# Side-chain swaps in a minibinder against an mRNA interferase

The target was an mRNA interferase from Bacillota.

Target sequence: MRNIKKDFYKGEVYRGDIFYADLGDVKTKIGSVQGGIRPVVVIQNDIGNRYGETFVVTSVTSQPKRKMPVHTKIQKECLEKPSTILLEQIATISRYQIREKIGKLSCSEIEELNLALGISVGLI

Starting binder sequence: SREAAIREQLRLTRLALSNLEQSAIDDGPYDLGDEEDAAFYREFQGYVRQFRRGIRALERELARVLA

This is the structural model for those sequences.
Amino acid sequence: MRNIKKDFYKGEVYRGDIFYADLGDVKTKIGSVQGGIRPVVVIQNDIGNRYGETFVVTSVTSQPKRKMPVHTKIQKECLEKPSTILLEQIATISRYQIREKIGKLSCSEIEELNLALGISVGLI
Amino acid sequence: SREAAIREQLRLTRLALSNLEQSAIDDGPYDLGDEEDAAFYREFQGYVRQFRRGIRALERELARVLA
Repeated sequence: MRNIKKDFYKGEVYRGDIFYADLGDVKTKIGSVQGGIRPVVVIQNDIGNRYGETFVVTSVTSQPKRKMPVHTKIQKECLEKPSTILLEQIATISRYQIREKIGKLSCSEIEELNLALGISVGLI
Repeated sequence: SREAAIREQLRLTRLALSNLEQSAIDDGPYDLGDEEDAAFYREFQGYVRQFRRGIRALERELARVLA
């Protein structure tokens, strides 16, 4: 019931995994940045996922979004509504912010994510 | 090889531009009298310009590598 030690995910984390994660208080965010407990996608390489103390993730929203090059649309059973991955909303989070693994991206979804990520961070 | 890396980057940038242009066809036409559509269209055109500049730069670099 109470989160004295916080109910965080203790299993293995891989690139493309979809988690519910605690992104912090919405009121402390600026602009359209996502906050609170939200779905996220892990974009960090698996060496970092295995050996590091933090994870690099992006936000997922079910709010209607026009398709921009830095967005990827997905529909997964683990998400009740069609959703958009926001590759411009990248965050570094600790393992204590990861709450629940709810799914993972397919290979084709990862390919689309990689393109959007490259655009977002200026590699494309 | 350097050539292979440039060719792969060209492929990805051209794909991004093609996807963006197709998305505009699928979503359009936009009402540029509507402020939200106009703002979106300005951002969209910014990406088009960026991808086109990137393609030109990569084409120049490829030419230098092949010389």

All structures and outcomes described here were predicted computationally, and none was tested by experiment.

## T13V

The first variant replaced Thr13, in the binder's first helix, with valine. The threonine only grazed the target's Ile124. With T13V, predicted binding came out weaker than for the starting design, which remained the running best. The variant could not be placed reliably on the target. Valine trades threonine's hydroxyl for a methyl group, but so faint a contact did not explain why that mattered.

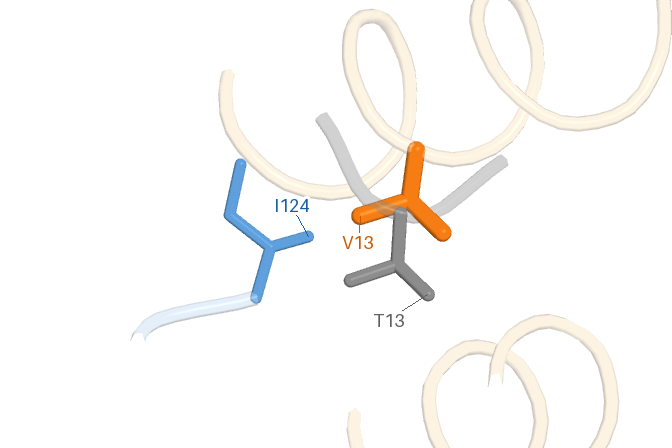
T13V beside the target's Ile124, with the old side chain in gray, the new one in orange and the target residue in blue. Throughout, dashed lines are the polar contacts of just the one model drawn; the description keeps to bonds found in a majority of the models.

## L15G

Leu15, also in the binder's first helix, rested against the target's Leu115. If it was swapped for glycine, binding was expected to be poorer. No dependable binding arrangement emerged. Glycine has no side chain and favors helices less than leucine does, so the swap may have both removed a hydrophobic contact and loosened the helix.

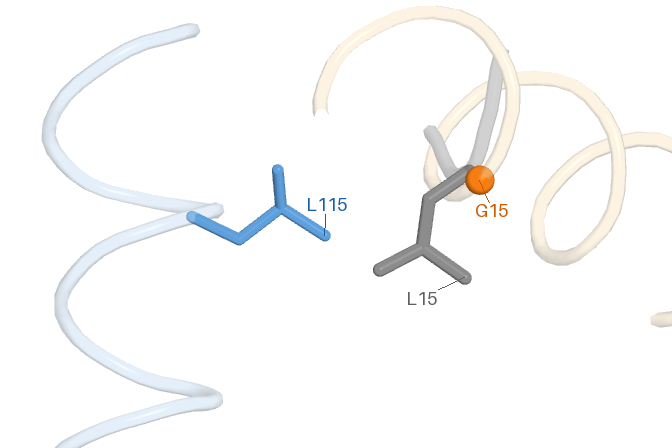
L15G, overlaid on the earlier design's pose, with the target's Leu115.

## L12F

The binder's Leu12, one helical turn earlier, also leaned on the target's Leu115, and this swap made it phenylalanine. The L12F variant looked like a step backward in the prediction, and its position on the target was uncertain. Both residues are hydrophobic, which suggested that the shape of the side chain mattered here too.

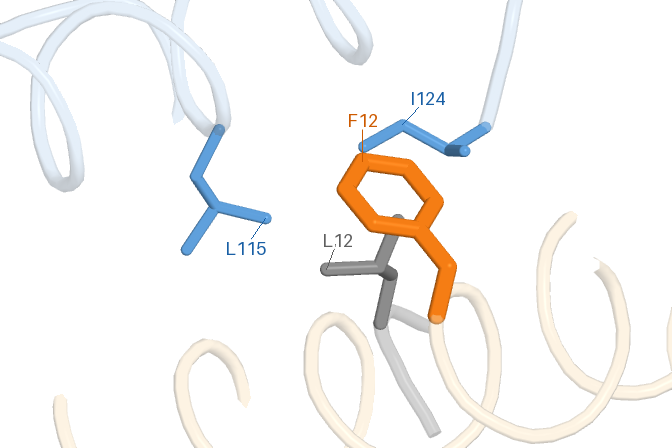
L12F with the target's Leu115 and Ile124.

## L12D

Aspartate was tried in place of the same binder leucine, opposite the target's Leu115. With L12D, modelled binding came out weaker than for the running best. The complex was poorly defined, plausibly because a short, charged side chain is costly to pull out of water and press against a nonpolar surface.

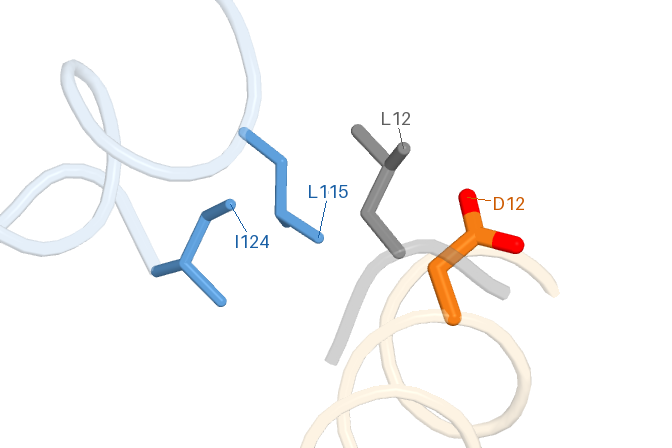
L12D near the target's Leu115 and Ile124.

## L12W

This swap put tryptophan, the largest side chain, where the binder's Leu12 had met the target's Leu115. With that change, the prediction was for poorer binding. There was no trustworthy placement from which to read new contacts, but the rigid double ring may have been too bulky for a spot that accommodated leucine.

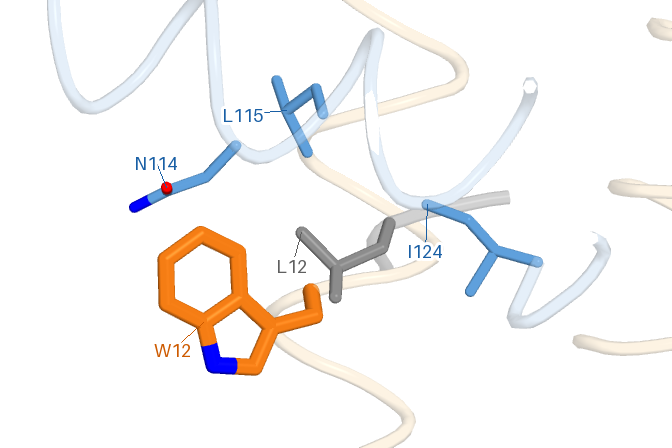
L12W with the target's Asn114, Leu115 and Ile124.

## A16M

Ala16, in the binder's first helix, lightly brushed the target's Leu115 and Ile119 before it was lengthened to methionine. As modelled, A16M looked like a setback, and the binder found no clear seat on the target. A light contact need not mean there is room to fill, and alanine's small size may have let the helix lie close.

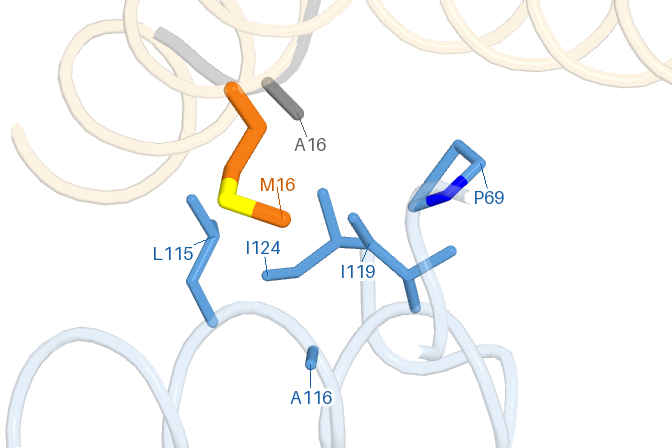
A16M, superimposed on the earlier design's pose, with the target's Pro69, Leu115, Ala116, Ile119 and Ile124.

## D37R

In the binder's second helix, Asp37 formed a salt bridge with Arg66 in a target loop. With arginine in its place, computed binding came out weaker than for the running best, and the docking was unreliable. Reversing the charge probably turned an attraction into a repulsion between two arginines.

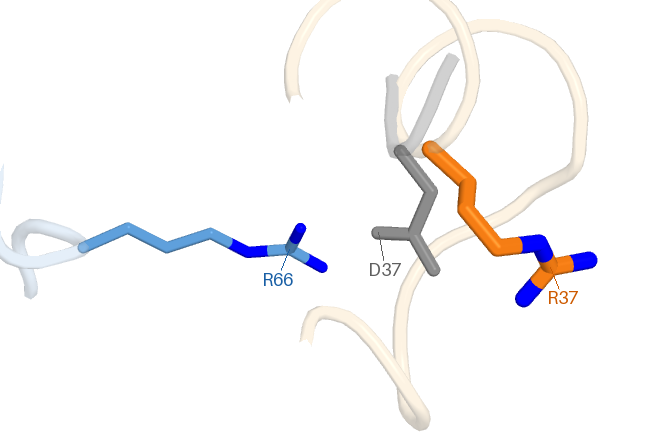
D37R, laid onto the earlier design's pose, with the target's Arg66.

## D37Y

Here tyrosine replaced the binder's Asp37, the charge partner of the target's Arg66. If D37Y was made, binding was predicted to suffer. No convincing complex formed. An aromatic ring can stack against arginine, but that possibility apparently did not make up for the missing negative charge.

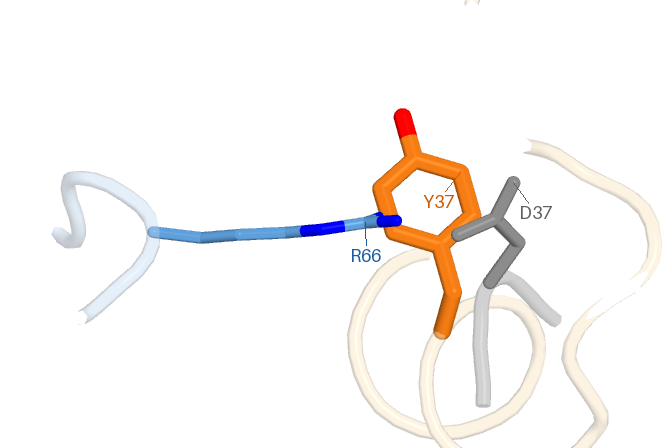
D37Y and the target's Arg66, shown in the earlier design's pose.

## Y47V

Tyr47, in the binder's second helix, lay against the target's Met68, Pro69 and Ile119, and this swap shortened it to valine. In the computation, Y47V looked like a loss of ground, with no settled orientation on the target. Valine was probably too short to span the target's loop and helix as the ring had, and its branching near the backbone suits helices poorly.

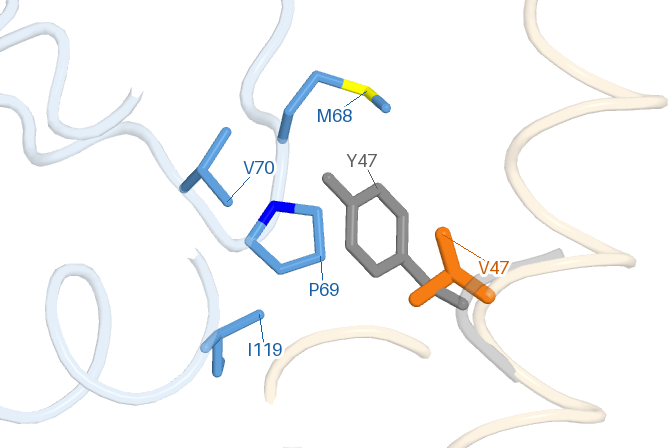
Y47V, overlaid on the earlier design's pose, with the target's Met68, Pro69, Val70 and Ile119.

## D37W

This variant exchanged the binder's Asp37, which paired with the target's Arg66, for tryptophan. With D37W, predicted affinity fell below that of the running best. The bound arrangement was left in doubt. As with tyrosine, a broad neutral ring seemed a poor substitute for a salt bridge.

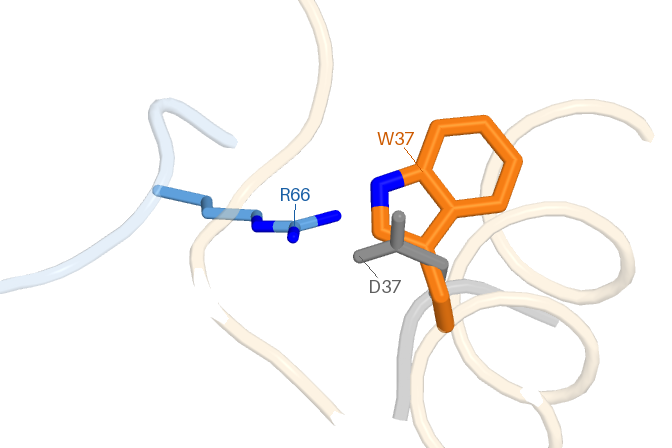
D37W, placed on the earlier design's pose, beside the target's Arg66.

## D37K

Lysine then took the place of the binder's Asp37, across from the target's Arg66. After this swap, binding was expected to be poorer, and no secure fit emerged. Two positive and two aromatic replacements had now fared alike, so the simplest inference was that losing the carboxylate hurt in each case.

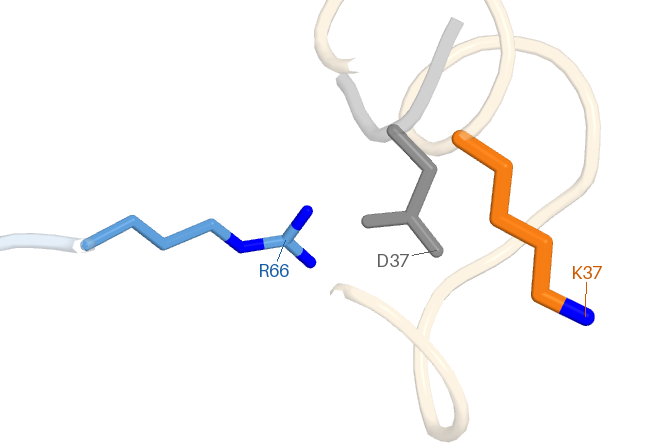
D37K, superimposed on the earlier design's pose, with the target's Arg66.

## L12Y

Back in the first helix, the binder's Leu12, which touched the target's Leu115, became tyrosine. The L12Y variant looked like a step down in predicted binding. Its placement was too uncertain to assign contacts. Taken with phenylalanine and tryptophan, it suggested that this position preferred a branched aliphatic side chain to a flat ring.

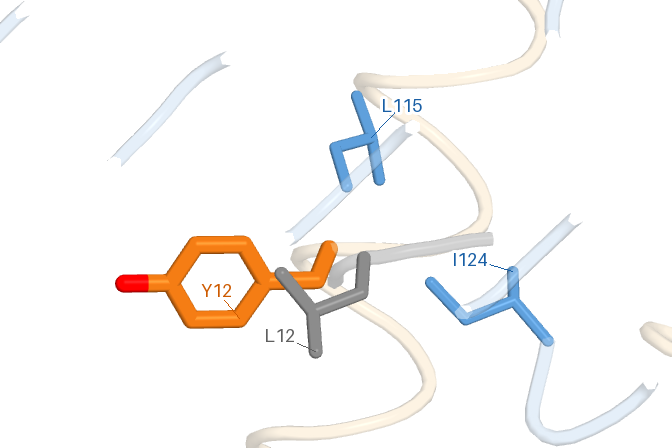
L12Y, laid onto the earlier design's pose, with the target's Leu115 and Ile124.

## S23Q

Ser23, farther along the binder's first helix, only just reached Lys67 in the target's loop, and it was swapped for glutamine. With S23Q, predicted binding came out stronger than for the running best, and the swap was carried forward.

Gln23 made a hydrogen bond to the backbone of the target's Lys67, and elsewhere the binder's Leu12 gained contact with the target's Ile124. Glutamine carries its polar group on a longer arm than serine does, which likely let it bridge the gap to the loop.

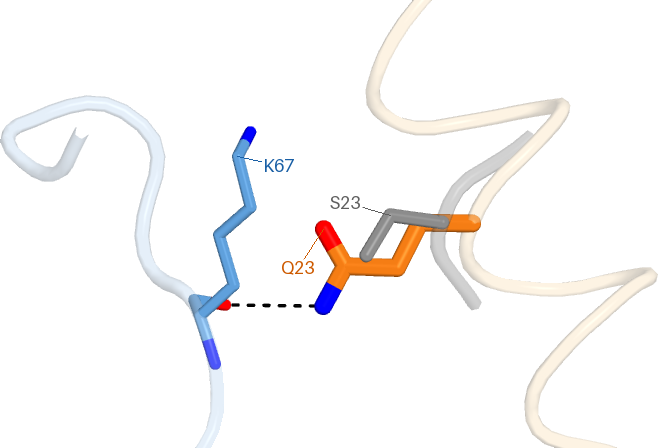
S23Q beside the target's Lys67.

## N19W

On the design carrying S23Q, tryptophan replaced Asn19, a first-helix residue that skimmed the target's Leu115. If N19W was added, binding was predicted to be poorer, so the running best kept its asparagine.

Trp19 did press against the target's Glu112 and Leu115, and the added contact therefore did not explain the result. One possibility was that the ring shielded the charged glutamate from water without offering enough in return.

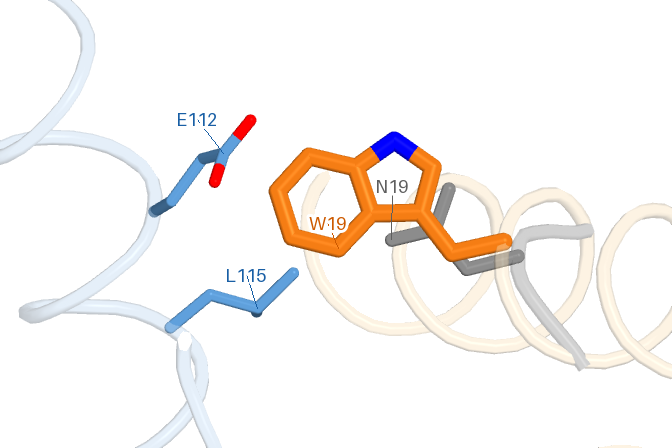
N19W with the target's Glu112 and Leu115.

## L20A

Leu20, in the binder's first helix, sat against the target's Pro69, and this swap trimmed it to alanine. The L20A variant looked like an improvement in the prediction, and the swap joined S23Q in the running best.

Ala20 kept no consistent contact with the target, but the binder's second helix gained some: Phe44 settled against the target's Met68 and Pro69, and Tyr47 reached the target's Val70. The leucine may have acted as a spacer, holding those rings away from the loop.

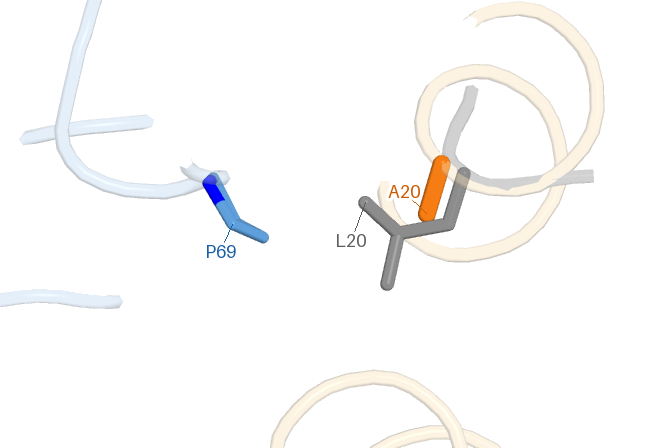
L20A beside the target's Pro69.

## F51V

Phe51, in the binder's second helix, nestled against the target's Pro69 and Ile119 before being changed to valine. With F51V, computed binding came out far weaker than for the running best, and the swap was dropped. The variant had no well-defined position on the target. As at binder position 47, valine probably left a hollow where a ring had joined the target's loop and helix into one hydrophobic contact surface.

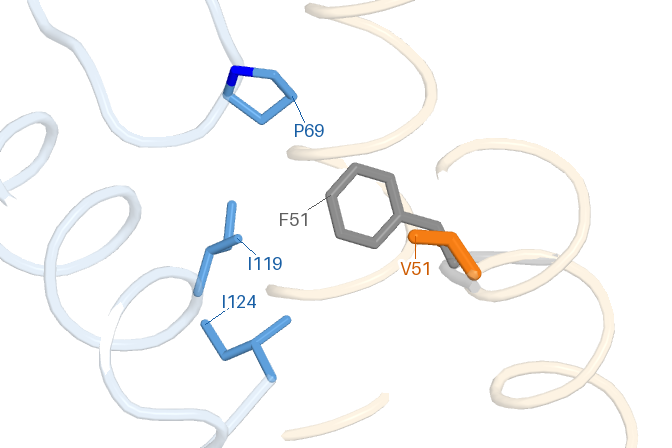
F51V, overlaid on the earlier design's pose, with the target's Pro69, Ile119 and Ile124.

## L12G

In the running best, the binder's Leu12 touched both Leu115 and Ile124 of the target. If it was reduced to glycine, binding was expected to be poorer, so leucine stayed.

Gly12 made only glancing contact with those two residues. The binder's Phe51 picked up the target's Ile124, but its Gln23 and Tyr30 lost their packing against the target's Lys67 and Arg66, respectively. Removing the side chain may have let the binder tilt toward the vacancy, easing its grip on the loop.

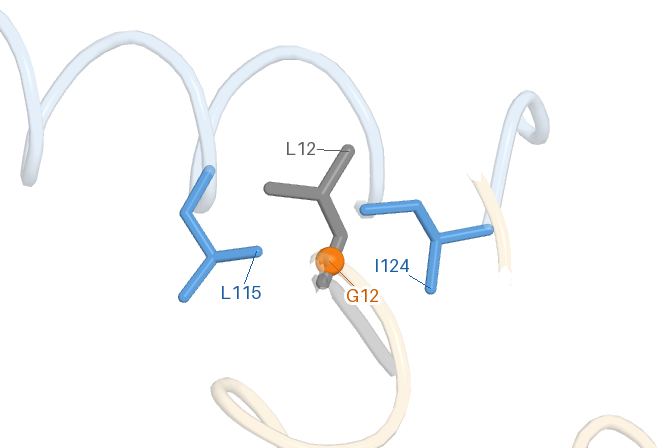
L12G with the target's Leu115 and Ile124.

## D27N

Asp27, late in the binder's first helix, had no lasting contact with the target and was swapped for its neutral counterpart, asparagine. As modelled, D27N looked like a step forward, and the variant became the running best.

Asn27 lay against the target's Arg66 and Lys67 and hydrogen-bonded to the Lys67 backbone. The binder's neighboring Asp26 gained packing and a salt bridge with that same lysine, while its Leu12 lost contact with the target's Ile124 and its Tyr30 with the target's Arg66. Unlike a carboxylate, an amide can donate a hydrogen bond, which may explain why giving up a negative charge helped even beside a positively charged loop.

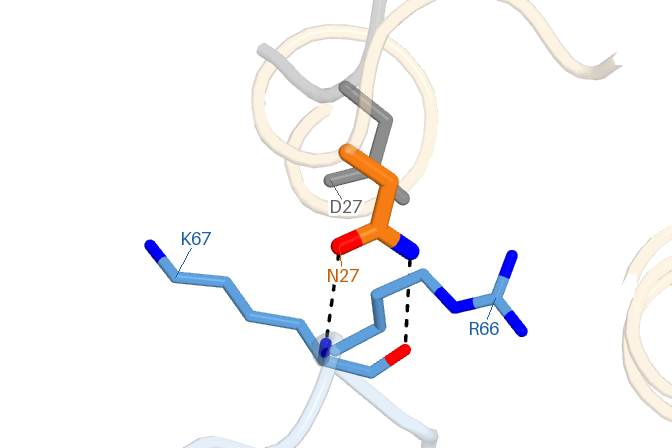
D27N with the target's Arg66 and Lys67.

## S23Q, L20A and D27N together

The best design overall carried S23Q, L20A and D27N. Its predicted binding was far better than that of the starting design, and its interface was modelled with confidence.

Final binder sequence: SREAAIREQLRLTRLALSNAEQQAIDNGPYDLGDEEDAAFYREFQGYVRQFRRGIRALERELARVLA

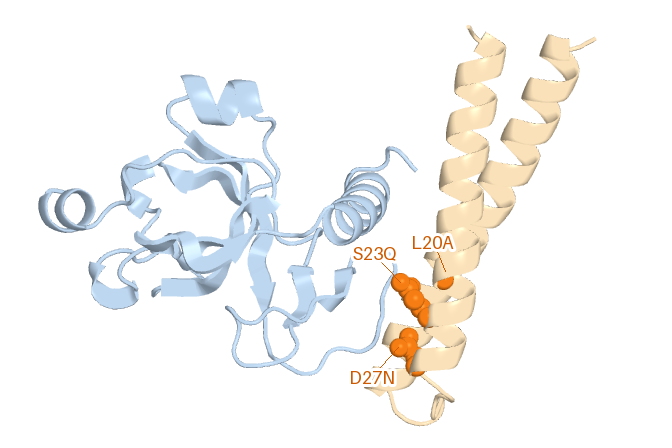
The whole final complex, with the target in pale blue, the binder in pale orange and the side chains changed by L20A, S23Q and D27N as orange spheres.

The predictions favored a binder that covered the target's Met68, Pro69, Val70 and Ile119 with aromatic rings from its second helix: Phe40, Phe44, Tyr47 and Phe51. On the binder's first helix, Leu15 and Ala16 met the target's Leu115, leucine outperformed every replacement tried at position 12, and alanine at position 20 seemed to leave room for the rings.

Around that core, the predictions favored amides at binder positions 23 and 27, near the backbone of the target's Lys67. Acidic side chains at binder positions 26 and 37 paired with the target's Lys67 and Arg66, respectively. The binder's Gln9 and Gln50 hydrogen-bonded to the target's backbone at Leu123 and Ile124, though no variant tested their importance.

The binder changes to avoid, by these predictions, were shrinking Tyr47 or Phe51 to valine, stripping Leu12 or Leu15 to glycine, adding bulk at positions 12, 16 or 19, putting aspartate at 12 or valine at 13, and giving up the negative charge at 37.